The target is a bacterial DNA polymerase beta protein, possibly a single domain of it.

Target sequence: MIRLNSAQQNKLKKAGVIALFLFGSKALGVDGPLSDTDIAILLDKKVPEDQIFRKSVDYEYFISNLFPKIKDIEVTLLNNAPIGLQTTILREGKLLFCADYQKLADFREKTIILACDLLPFIQYHQQNFLNRFYANTT

Starting antibody Fv, numbered sequentially along each chain, with H: marking heavy-chain residues, L: light-chain residues and no prefix the target's: VH: QVQLQESGPGLVKPSETLSLTCAVSGYSIEDFQSIGWIRQPPGKGLEWIGSIDVLDIIRYNPSLKSRVTISVDTSKNQFSLKLSSVTAADTAVYYCAGSVDSPNSFYNWGQGTLVTVSS VL: QSVLTQPPSVSAAPGQKVTISCSGSSSNIRGSYFSWYQQLPGTAPKRLIYDNNKRSSGIPDRFSGSKSGTSATLGITGLQTGDEADYYCGTYDSSRIYVFGGGTKLEIK

Here is the predicted structure of the unmutated complex.
């Protein structure tokens, strides 16, 4: 169980974290003893592409120190994640912290709109993959 | 009123460790967006030594990294610099600095302290 | 390792305008936020501009900053004899290593 005190919440706000999610096997309650703890963070600003790796490493260090009793934390920058992962985390993730509920709501709305706009292309690609798969196996 | 004050020996012998402390008053060190150390050799420009960011990650100037340690004592509202194996090239005015309003700059500066490395 | 290059000196008459350039050496600073510092003789540096174009509290609007790509510019209008100082630009690169420019001496003639 991950619970935040006021000092932890203040550090998250100072670091520019709008929202913190637990996702993956631990959020769904299907984790094994070797499972990582998957944490997603929504930042106030999207990270430039050439800084994603460094920022991910920095935030992993920060989050790991914020929760010293939790081993093997992996951090996902939600702002920069692929649309499919964004929608999965927003749907299935457990919200652990939120500094600004309006900004989180704005992000959810933007993500839903983008996912709906891309749905025809996603379905077309999936169908082409399945067609090639079945063609190769028959 | 936020104030930063450097303290430590003004004379250090070659090969020894330079040790400085920055005392912060008027603001909690934990609430700074960044804190760090900058030095200026006599007649030369500013050189960043290292700093601690909002994520509590400490970074050092690559040219000094093997010899430098920055640490924080939140109970005393102080942070410190240690620079090992000093030479005459380490003679400089040493500033502690930080920023309460931006993680990208140094707004609050100490007055500076001259450290001379000499036999 | 990023380098910030400034002219060693600039000069202008009282009342005039001057600009001081700060040129970055690599793309590692394209997304960076520049700051400008004034250092009067015998004093600690004083931050004039941060986050490219924001003035520190108490800095008059005759000081301005701007950024284009990997370069930054400090503008000073209405020059006064008290503006004679060394001026430094600075920024964190993409690896969060801080770099100061070499400094520019402003002479008021």
């Amino acid at each position: 169980m991950i619970r935040l005190n006021s000092a932890q919440q203040n550090k998250l706000k100072k670091a520019g974290v709008i929202a913190l999610f637990l996702f993956g096997s631990k959020a769904l309650g299907v984790d094994g003893p070797l499972s990582d703890t998957d944490i997603a963070i929504l930042l106030d600003k999207k990270v430039p592409e050439d800084q994603i790796f460094r920022k991910s490493v920095d935030y992993e260090y920060f989050i790991s120190n914020l929760f010293p009793k939790i081993k093997d934390i992996e951090v996902t920058l939600l702002n920069n994640a692929p649309i499919g992962l964004q929608t999965t985390i927003l749907r299935e993730g457990k919200l652990l912290f939120c500094a600004d509920y309006q900004k989180l709501a704005d992000f959810r709305e933007k993500t839903i709109i983008l996912a709906c706009d891309l749905l025809p292309f996603i379905q077309y690609h999936q169908q082409n993959f399945l067609n090639r798969f079945y063609a190769n196996t028959t | 009123q936020v104030q930063l004050q450097e303290s430590g020996p003004g004379l250090v012998k070659p090969s020894e460790t330079l040790s400085l402390t920055c005392a912060v008053s008027g603001y909690s060190i934990e609430d700074f967006q960044s804190i760090g150390w900058i030095r200026q050799p006599p007649g030369k420009g500013l050189e960043w030594i290292g700093s601690i960011d909002v994520l509590d990650i400490i970074r050092y100037n690559p040219s000094l990294k093997s010899r430098v340690t920055i640490s924080v004592d939140t109970s005393k509202n102080q942070f410190s610099l240690k620079l090992s194996s000093v030479t005459a090239a380490d003679t400089a005015v040493y500033y502690c600095a930080g920023s309460v309003d931006s993680p990208n700059s140094f707004y609050n500066w100490g007055q500076g302290t001259l450290v001379t490395v000499s036999s | 390792q990023s380098v910030l290059t400034q002219p060693p000196s600039v000069s202008a008459a009282p009342g005039q305008k001057v600009t001081i350039s700060c040129s970055g050496s690599s793309s590692n600073i394209r997304g960076s936020y520049f700051s400008w510092y004034q250092q009067l003789p015998g004093t600690a540096p004083k931050r004039l501009i941060y986050d490219n174009n924001k003035r520190s509290s108490g800095i008059p609007d005759r000081f301005s900053g701007s950024k284009s790509g990997t370069s930054a510019t400090l503008g000073i209008t209405g020059l006064q004899t008290g503006d004679e100082a060394d001026y430094y630009c600075g920024t964190y690169d993409s690896s969060r290593i801080y770099v100061f420019g070499g400094g520019t001496k402003l002479e008021i003639k």

All structures and effects on binding here are computed predictions, not measurements.

## Step 1: Neighbours in CDR-H2

What do H:D56N and H:I57S do to the starting design? H:Asp56 forms a salt bridge with Lys11, and H:Ile57 rests against Asp58 and Tyr61.

The pair is expected to reduce affinity sharply, leaving no reliable pose. Losing a charge, a hydrophobic side chain or both could be responsible.

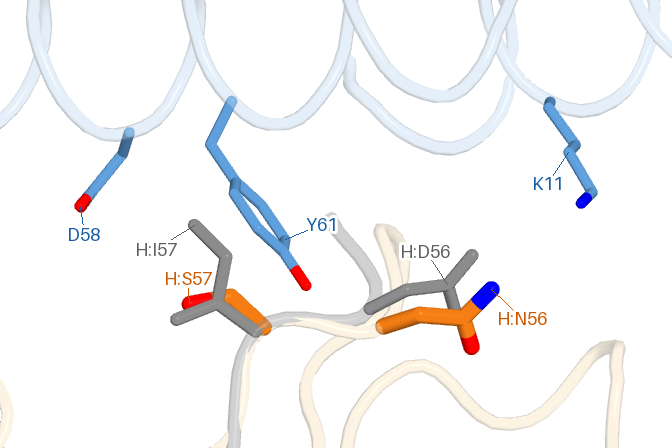
H:I57S and H:D56N overlaid on the earlier pose near Lys11, Asp58 and Tyr61, with old side chains gray, new ones orange and target residues blue. These views use one predicted model apiece and draw its polar contacts as dashes; the description keeps to bonds found in a majority of the models.

## Step 2: Arginines on both chains

How does the design respond to H:F32Y, H:R59K, L:R30G and L:R55S? H:Phe32 makes a backbone hydrogen bond with Lys14, while H:Arg59 pairs with Asp58 near the like-charged Arg54. Neither light-chain arginine touches the target consistently.

Computed binding goes far down, and the antibody cannot be placed with confidence. The old contacts offer little explanation, since the heavy-chain swaps are conservative.

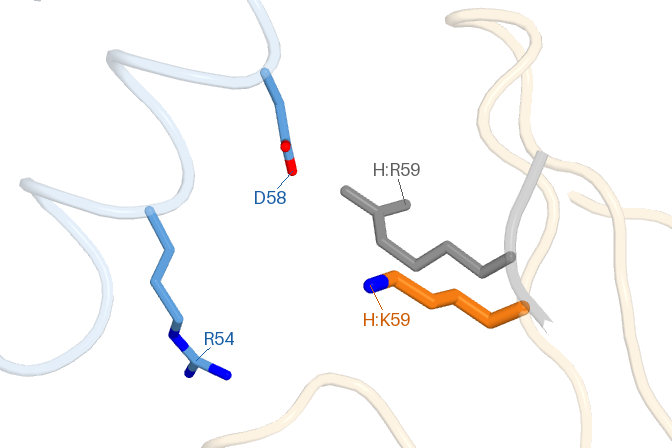
H:R59K beside Arg54 and Asp58.

## Step 3: H:Phe32 and H:Arg59

What if those heavy-chain positions, facing Lys14 and Asp58, take H:F32M and H:R59N instead?

The swaps are predicted to be harmless but bring no gain, so the start remains the running best. H:Met32 keeps the backbone hydrogen bond, and H:Asn59 only grazes Arg54. Giving up the salt bridge may be offset by relieving repulsion with Arg54.

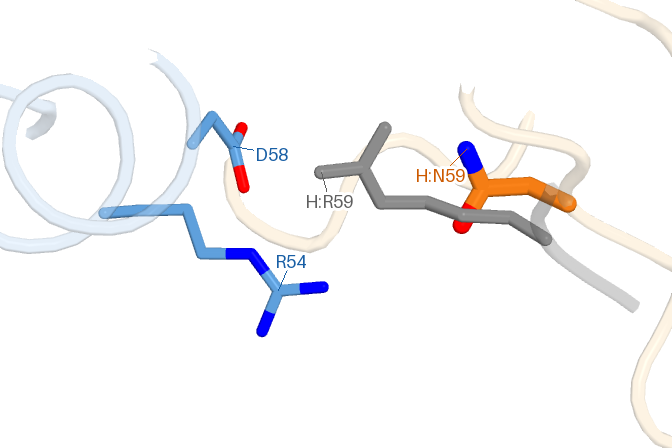
H:R59N with Arg54 and Asp58.

## Step 4: Shorter side chains

What comes of H:E30D with H:L55G? H:Glu30 has a backbone hydrogen bond to Lys14, and H:Leu55 in CDR-H2 nestles among the helical residues Ala15, Asp58, Tyr59 and Phe62.

The modelled interaction gets much weaker, with no dependable pose. Glycine would leave that largely hydrophobic patch unfilled, a plausible cause, though H:E30D may contribute.

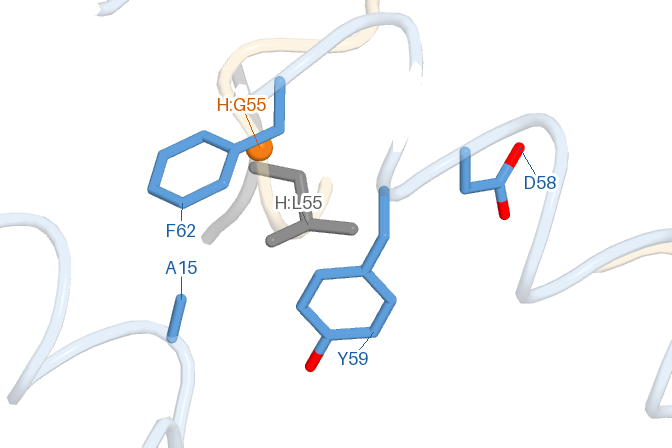
H:L55G superimposed on the earlier pose, with Ala15, Asp58, Tyr59 and Phe62.

## Step 5: Larger side chains

Do H:V54I and L:I97Y make a difference? H:Val54 lies against Lys14, while L:Ile97 in CDR-L3 has no lasting target contact.

Together they are expected to enhance affinity, and this becomes the running best. H:Ile54 still touches Lys14, and L:Tyr97 makes no steady contact either. Elsewhere, a salt bridge from H:Asp31 to Lys14 replaces the backbone bonds of H:Glu30 and H:Phe32, and L:Arg96 settles against Arg54. The benefit may come indirectly from a shift in fit.

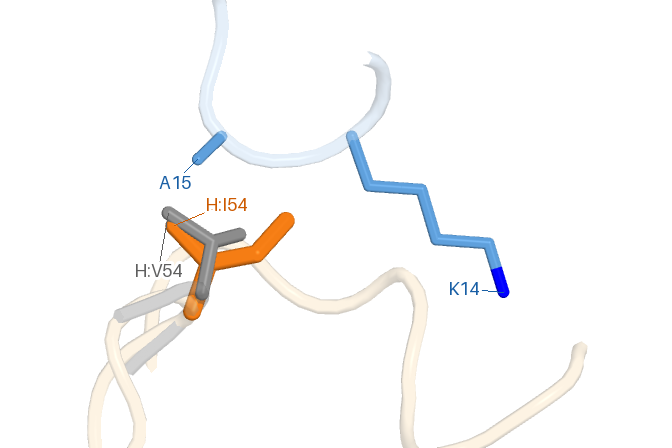
H:V54I next to Lys14 and Ala15.

## Step 6: Across three loops

What happens with H:D31S, H:I54V, H:I57L and L:Y33N? H:Asp31 and H:Ile54 both meet Lys14, H:Ile57 touches Asp58 and Tyr61, and L:Tyr33 in CDR-L1 leans on Pro48 and Gln51.

The predicted effect is strongly negative, and no trustworthy pose emerges. Removing a salt bridge and an aromatic ring together may be too much, but no single swap can be blamed.

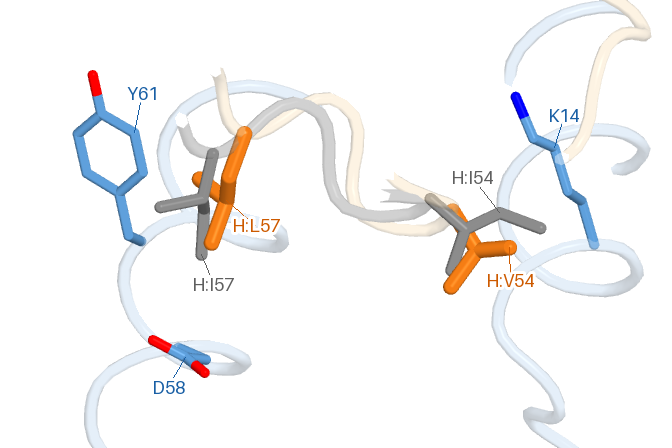
H:I57L and H:I54V near Lys14, Asp58 and Tyr61.

## Step 7: H:Ile54 and L:Tyr33

How about just H:I54V and L:Y33S, at the contacts with Lys14 and with Pro48 and Gln51?

Computed binding again falls steeply, without a credible pose. Valine already served at H:54 in the start, so suspicion falls on the lost tyrosine, whose flat ring suits packing against proline.

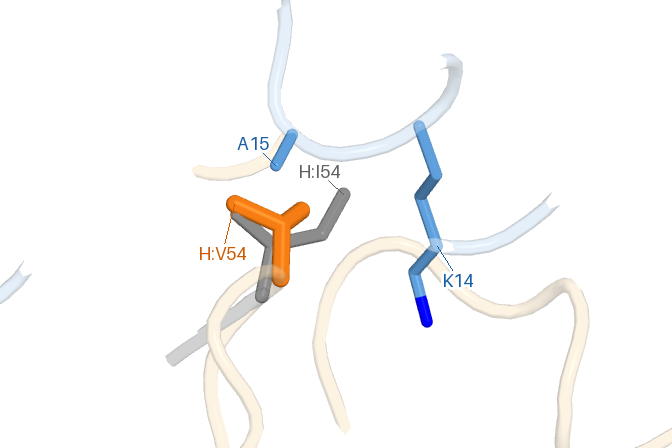
H:I54V beside Lys14 and Ala15.

## Step 8: Around Asp58

What follows from H:L55E, H:R59M, L:G31Y and L:R96N? H:Leu55 occupies the patch by Tyr59 and Phe62, and L:Gly31 makes backbone hydrogen bonds with Gln51 and Arg54. Both arginines pair with Asp58, and L:Arg96 also contacts Arg54.

This set is predicted to be very harmful, and the pose becomes uncertain. It strips positive partners from Asp58 while placing an acid nearby, which could be costly. Tyrosine may also crowd the glycine's site.

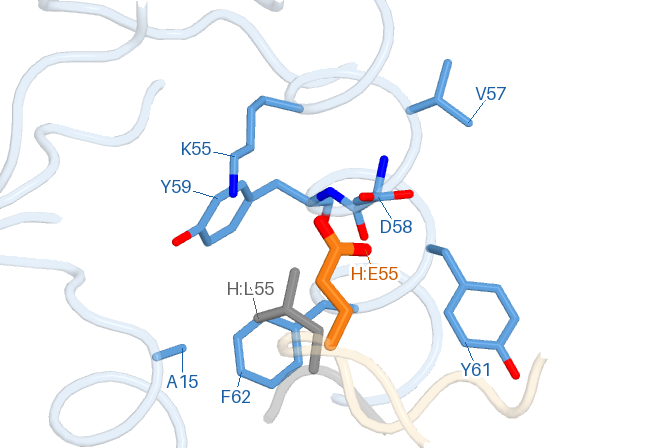
H:L55E overlaid on the earlier pose, with surrounding residues including Asp58, Tyr59 and Phe62.

## Step 9: A ring and a charge reversal

How do H:I54F and H:D56K fare? The isoleucine touches Lys14, and the aspartate pairs with Lys11.

The modelled interaction weakens greatly and yields no convincing pose. Lysine may be repelled by Lys11, and phenylalanine may be too bulky for its spot.

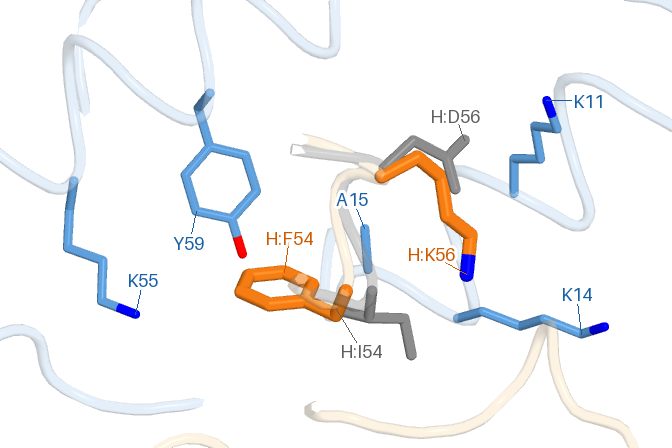
H:I54F and H:D56K placed on the earlier pose near Lys11, Lys14 and Ala15.

## Step 10: Two isoleucines

What is the effect of H:I35L plus H:I57T? H:Ile35 has no regular target contact, whereas H:Ile57 sits against Asp58 and Tyr61.

They are expected to reduce affinity severely, and the antibody finds no clear position. Threonine keeps isoleucine's branching but offers Tyr61 less hydrophobic surface. H:I35L could also disturb the antibody internally.

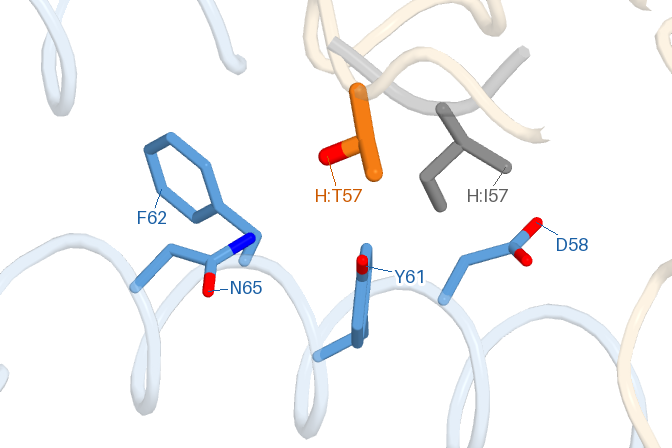
H:I57T with Asp58, Tyr61, Phe62 and Asn65.

## Step 11: CDR-H3

Do H:S102R and H:P103S matter, given that neither original residue steadily touches the target?

Computed binding goes up by a large margin, giving a new running best. H:Arg102 forms a salt bridge with Asp44 and a backbone hydrogen bond with Lys45, both in a target loop, while H:Ser103 brushes Lys45. Arginine's reach and charge probably supply a new anchor, and removing proline may help it get there. The gain comes despite H:Asp56 losing its bridge to Lys11.

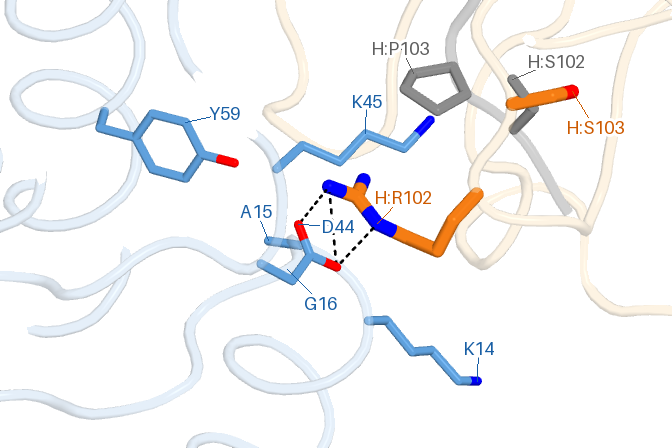
H:S102R and H:P103S near Asp44 and Lys45, with the old binder laid onto the new pose.

## Step 12: Added aspartates and aliphatic swaps

Where do H:I54V, H:N104D, L:S32D and L:S95I lead? H:Ile54 now touches Lys14 and Ala15, and H:Asn104 has no stable contact. L:Ser32 skims Gln51, to which L:Ser95 hydrogen-bonds.

The predicted effect is positive, and all four join the running best. H:Val54 keeps the same partners, L:Asp32 meets Pro48, and H:Asp104 and L:Ile95 lightly touch Lys45 and Arg54, respectively. L:Arg30 gains contact with Asp50, and L:Tyr33 with Lys45. L:Arg96 escapes its like-charge encounter with Arg54, although H:Asp53 moves near Asp58. Extra acidity may suit the lysine-bearing target loop, but the credit cannot be divided.

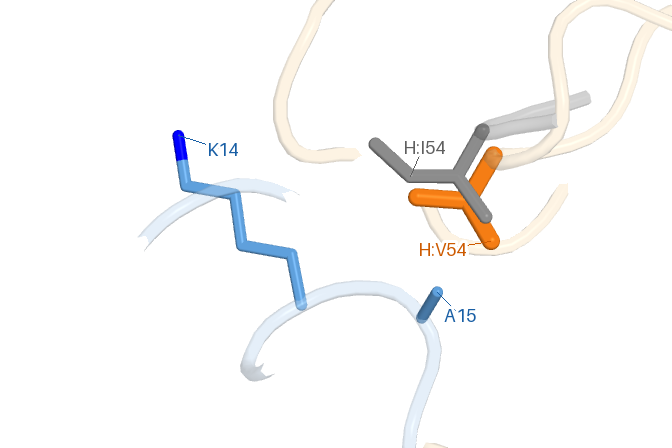
H:I54V with Lys14 and Ala15.

## Step 13: Moving a tyrosine

What if L:D32Y and L:Y33S shift the ring one place along CDR-L1? Both old residues touch Pro48, and L:Tyr33 also lies against Lys45 and hydrogen-bonds to the Lys46 backbone.

The modelled interaction gets far weaker. L:Tyr32 reaches Pro48 and Asp50, but L:Ser33 holds no steady contact, and L:Tyr92 loses its backbone bond with Gln51. The relocated ring apparently cannot replace the original grip on the loop.

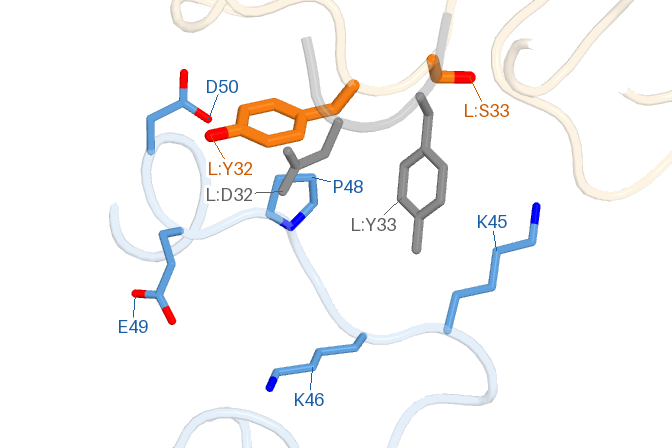
L:D32Y and L:Y33S near Lys45, Lys46, Pro48 and Asp50.

## Step 14: H:Ile57 and H:Ser103

How do H:I57Y and H:S103D play out? The isoleucine contacts Asp58 and Tyr61, and the serine only just reaches Lys45.

Computed binding drops a long way. H:Tyr57 retains Tyr61 but loses Asp58, and H:Asp103 forms no salt bridge, remaining at the fringe of Lys45. The ring may fit this helix less well than isoleucine, though the added acid could share the blame.

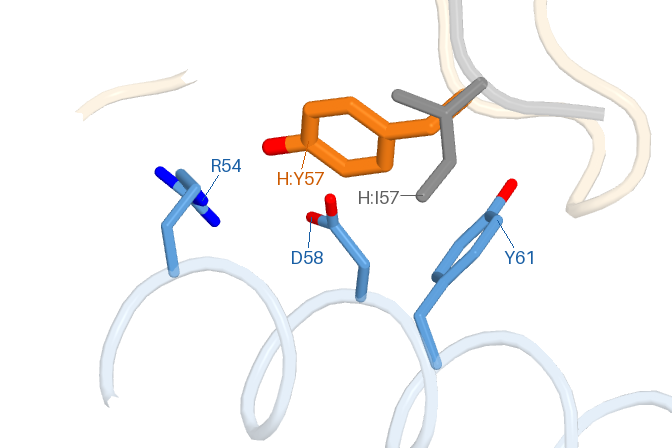
H:I57Y beside Arg54, Asp58 and Tyr61.

## Step 15: Charge and bulk

What results from H:D31W, H:L55F, H:R102V and L:D32T? H:Asp31 pairs with Lys14 and H:Arg102 with Asp44. H:Leu55 contacts Asp58, Tyr59 and Phe62, and L:Asp32 touches Pro48.

The combination is predicted to be highly harmful, with no settled pose. Erasing those salt bridges is a likely contributor, so this says little about phenylalanine alone at H:55.

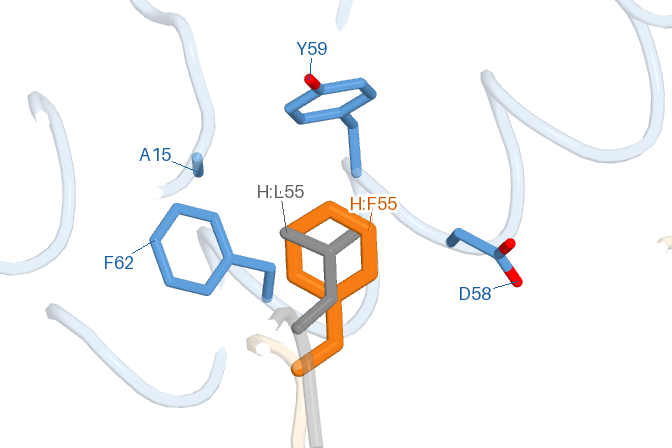
H:L55F among Ala15, Asp58, Tyr59 and Phe62.

## Step 16: Beside Lys45

What about H:S103G with L:Y33E? H:Ser103 grazes Lys45, while L:Tyr33 engages Lys45, Pro48 and the Lys46 backbone.

A large loss of affinity is expected, and the pose is unreliable. Glutamate might seem a natural partner for lysines, but probably cannot reproduce the ring's packing. Glycine may also loosen CDR-H3.

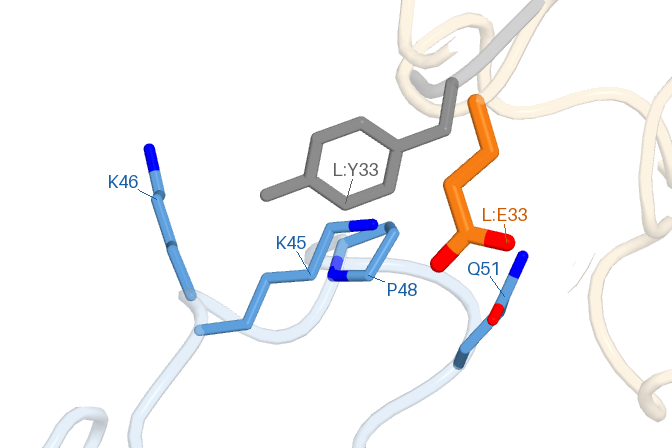
L:Y33E superimposed on the earlier pose, with Lys45, Lys46, Pro48 and Gln51.

## Step 17: Moving an arginine

Does it matter where CDR-L3 carries its charge, as in L:S94R with L:R96Q? L:Ser94 touches Asp50. L:Arg96 hydrogen-bonds to Gln51 and lies along Arg54 and the like-charged Lys55.

The predicted effect is negative, so the running best stays. L:Arg94 gains a salt bridge with Asp50 and a backbone bond with Gln51, and L:Gln96 keeps the Gln51 hydrogen bond. However, the packing at L:96 disappears, as does the H:Asp31 bridge to Lys14. Those losses seem to outweigh both the new bonds and the eased repulsion at H:Asp53 and H:Arg59.

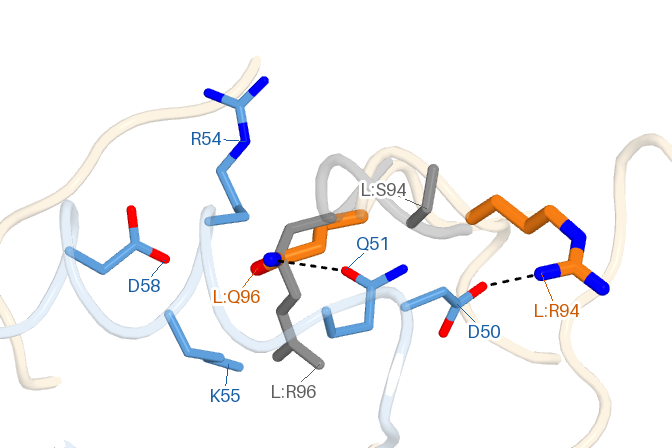
L:R96Q and L:S94R near Asp50, Gln51, Arg54, Lys55 and Asp58.

## What this target wants

The best design comes from step 12, with a confidently modelled interface and much stronger predicted binding than the start. It carries H:S102R, H:P103S, H:N104D, L:S32D, L:S95I and L:I97Y, with H:54 back at valine.

Its sequence: VH: QVQLQESGPGLVKPSETLSLTCAVSGYSIEDFQSIGWIRQPPGKGLEWIGSIDVLDIIRYNPSLKSRVTISVDTSKNQFSLKLSSVTAADTAVYYCAGSVDRSDSFYNWGQGTLVTVSS VL: QSVLTQPPSVSAAPGQKVTISCSGSSSNIRGDYFSWYQQLPGTAPKRLIYDNNKRSSGIPDRFSGSKSGTSATLGITGLQTGDEADYYCGTYDSIRYYVFGGGTKLEIK

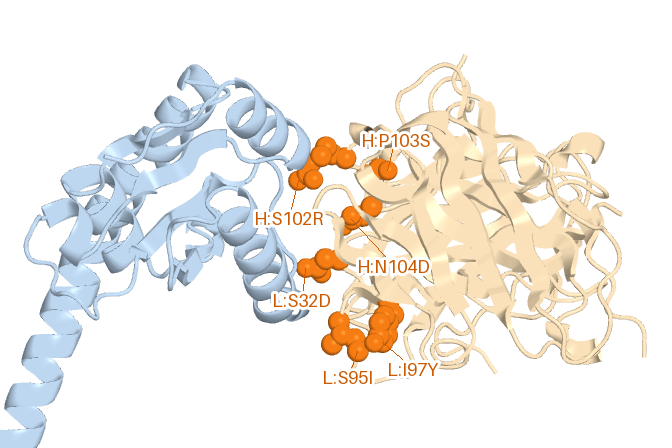
The whole final complex, with the target pale blue, the binder pale orange and side chains that differ from the start as orange spheres.

On the target's helices, the predictions favor aliphatic side chains in CDR-H2: valine or isoleucine at H:54 against Lys14 and Ala15, leucine at H:55 against Tyr59 and Phe62, and isoleucine at H:57 against Tyr61. They also favor an acid at H:31 for Lys14 and a long arginine at L:96 along Gln51, Arg54 and Lys55.

On the loop from Asp44 to Pro48, they favor arginine at H:102 and tyrosine at L:33, with L:Asp51 pairing with Lys45. Some salt bridges look more negotiable, since the best design does without the one to Lys11, and an early variant tolerated asparagine at H:59.

The predictions argue against replacing H:Leu55, H:Ile57 or L:Tyr33, and against adding a salt bridge at the expense of existing packing. Every variant altering those three residues had much weaker computed binding, although each carried other swaps too.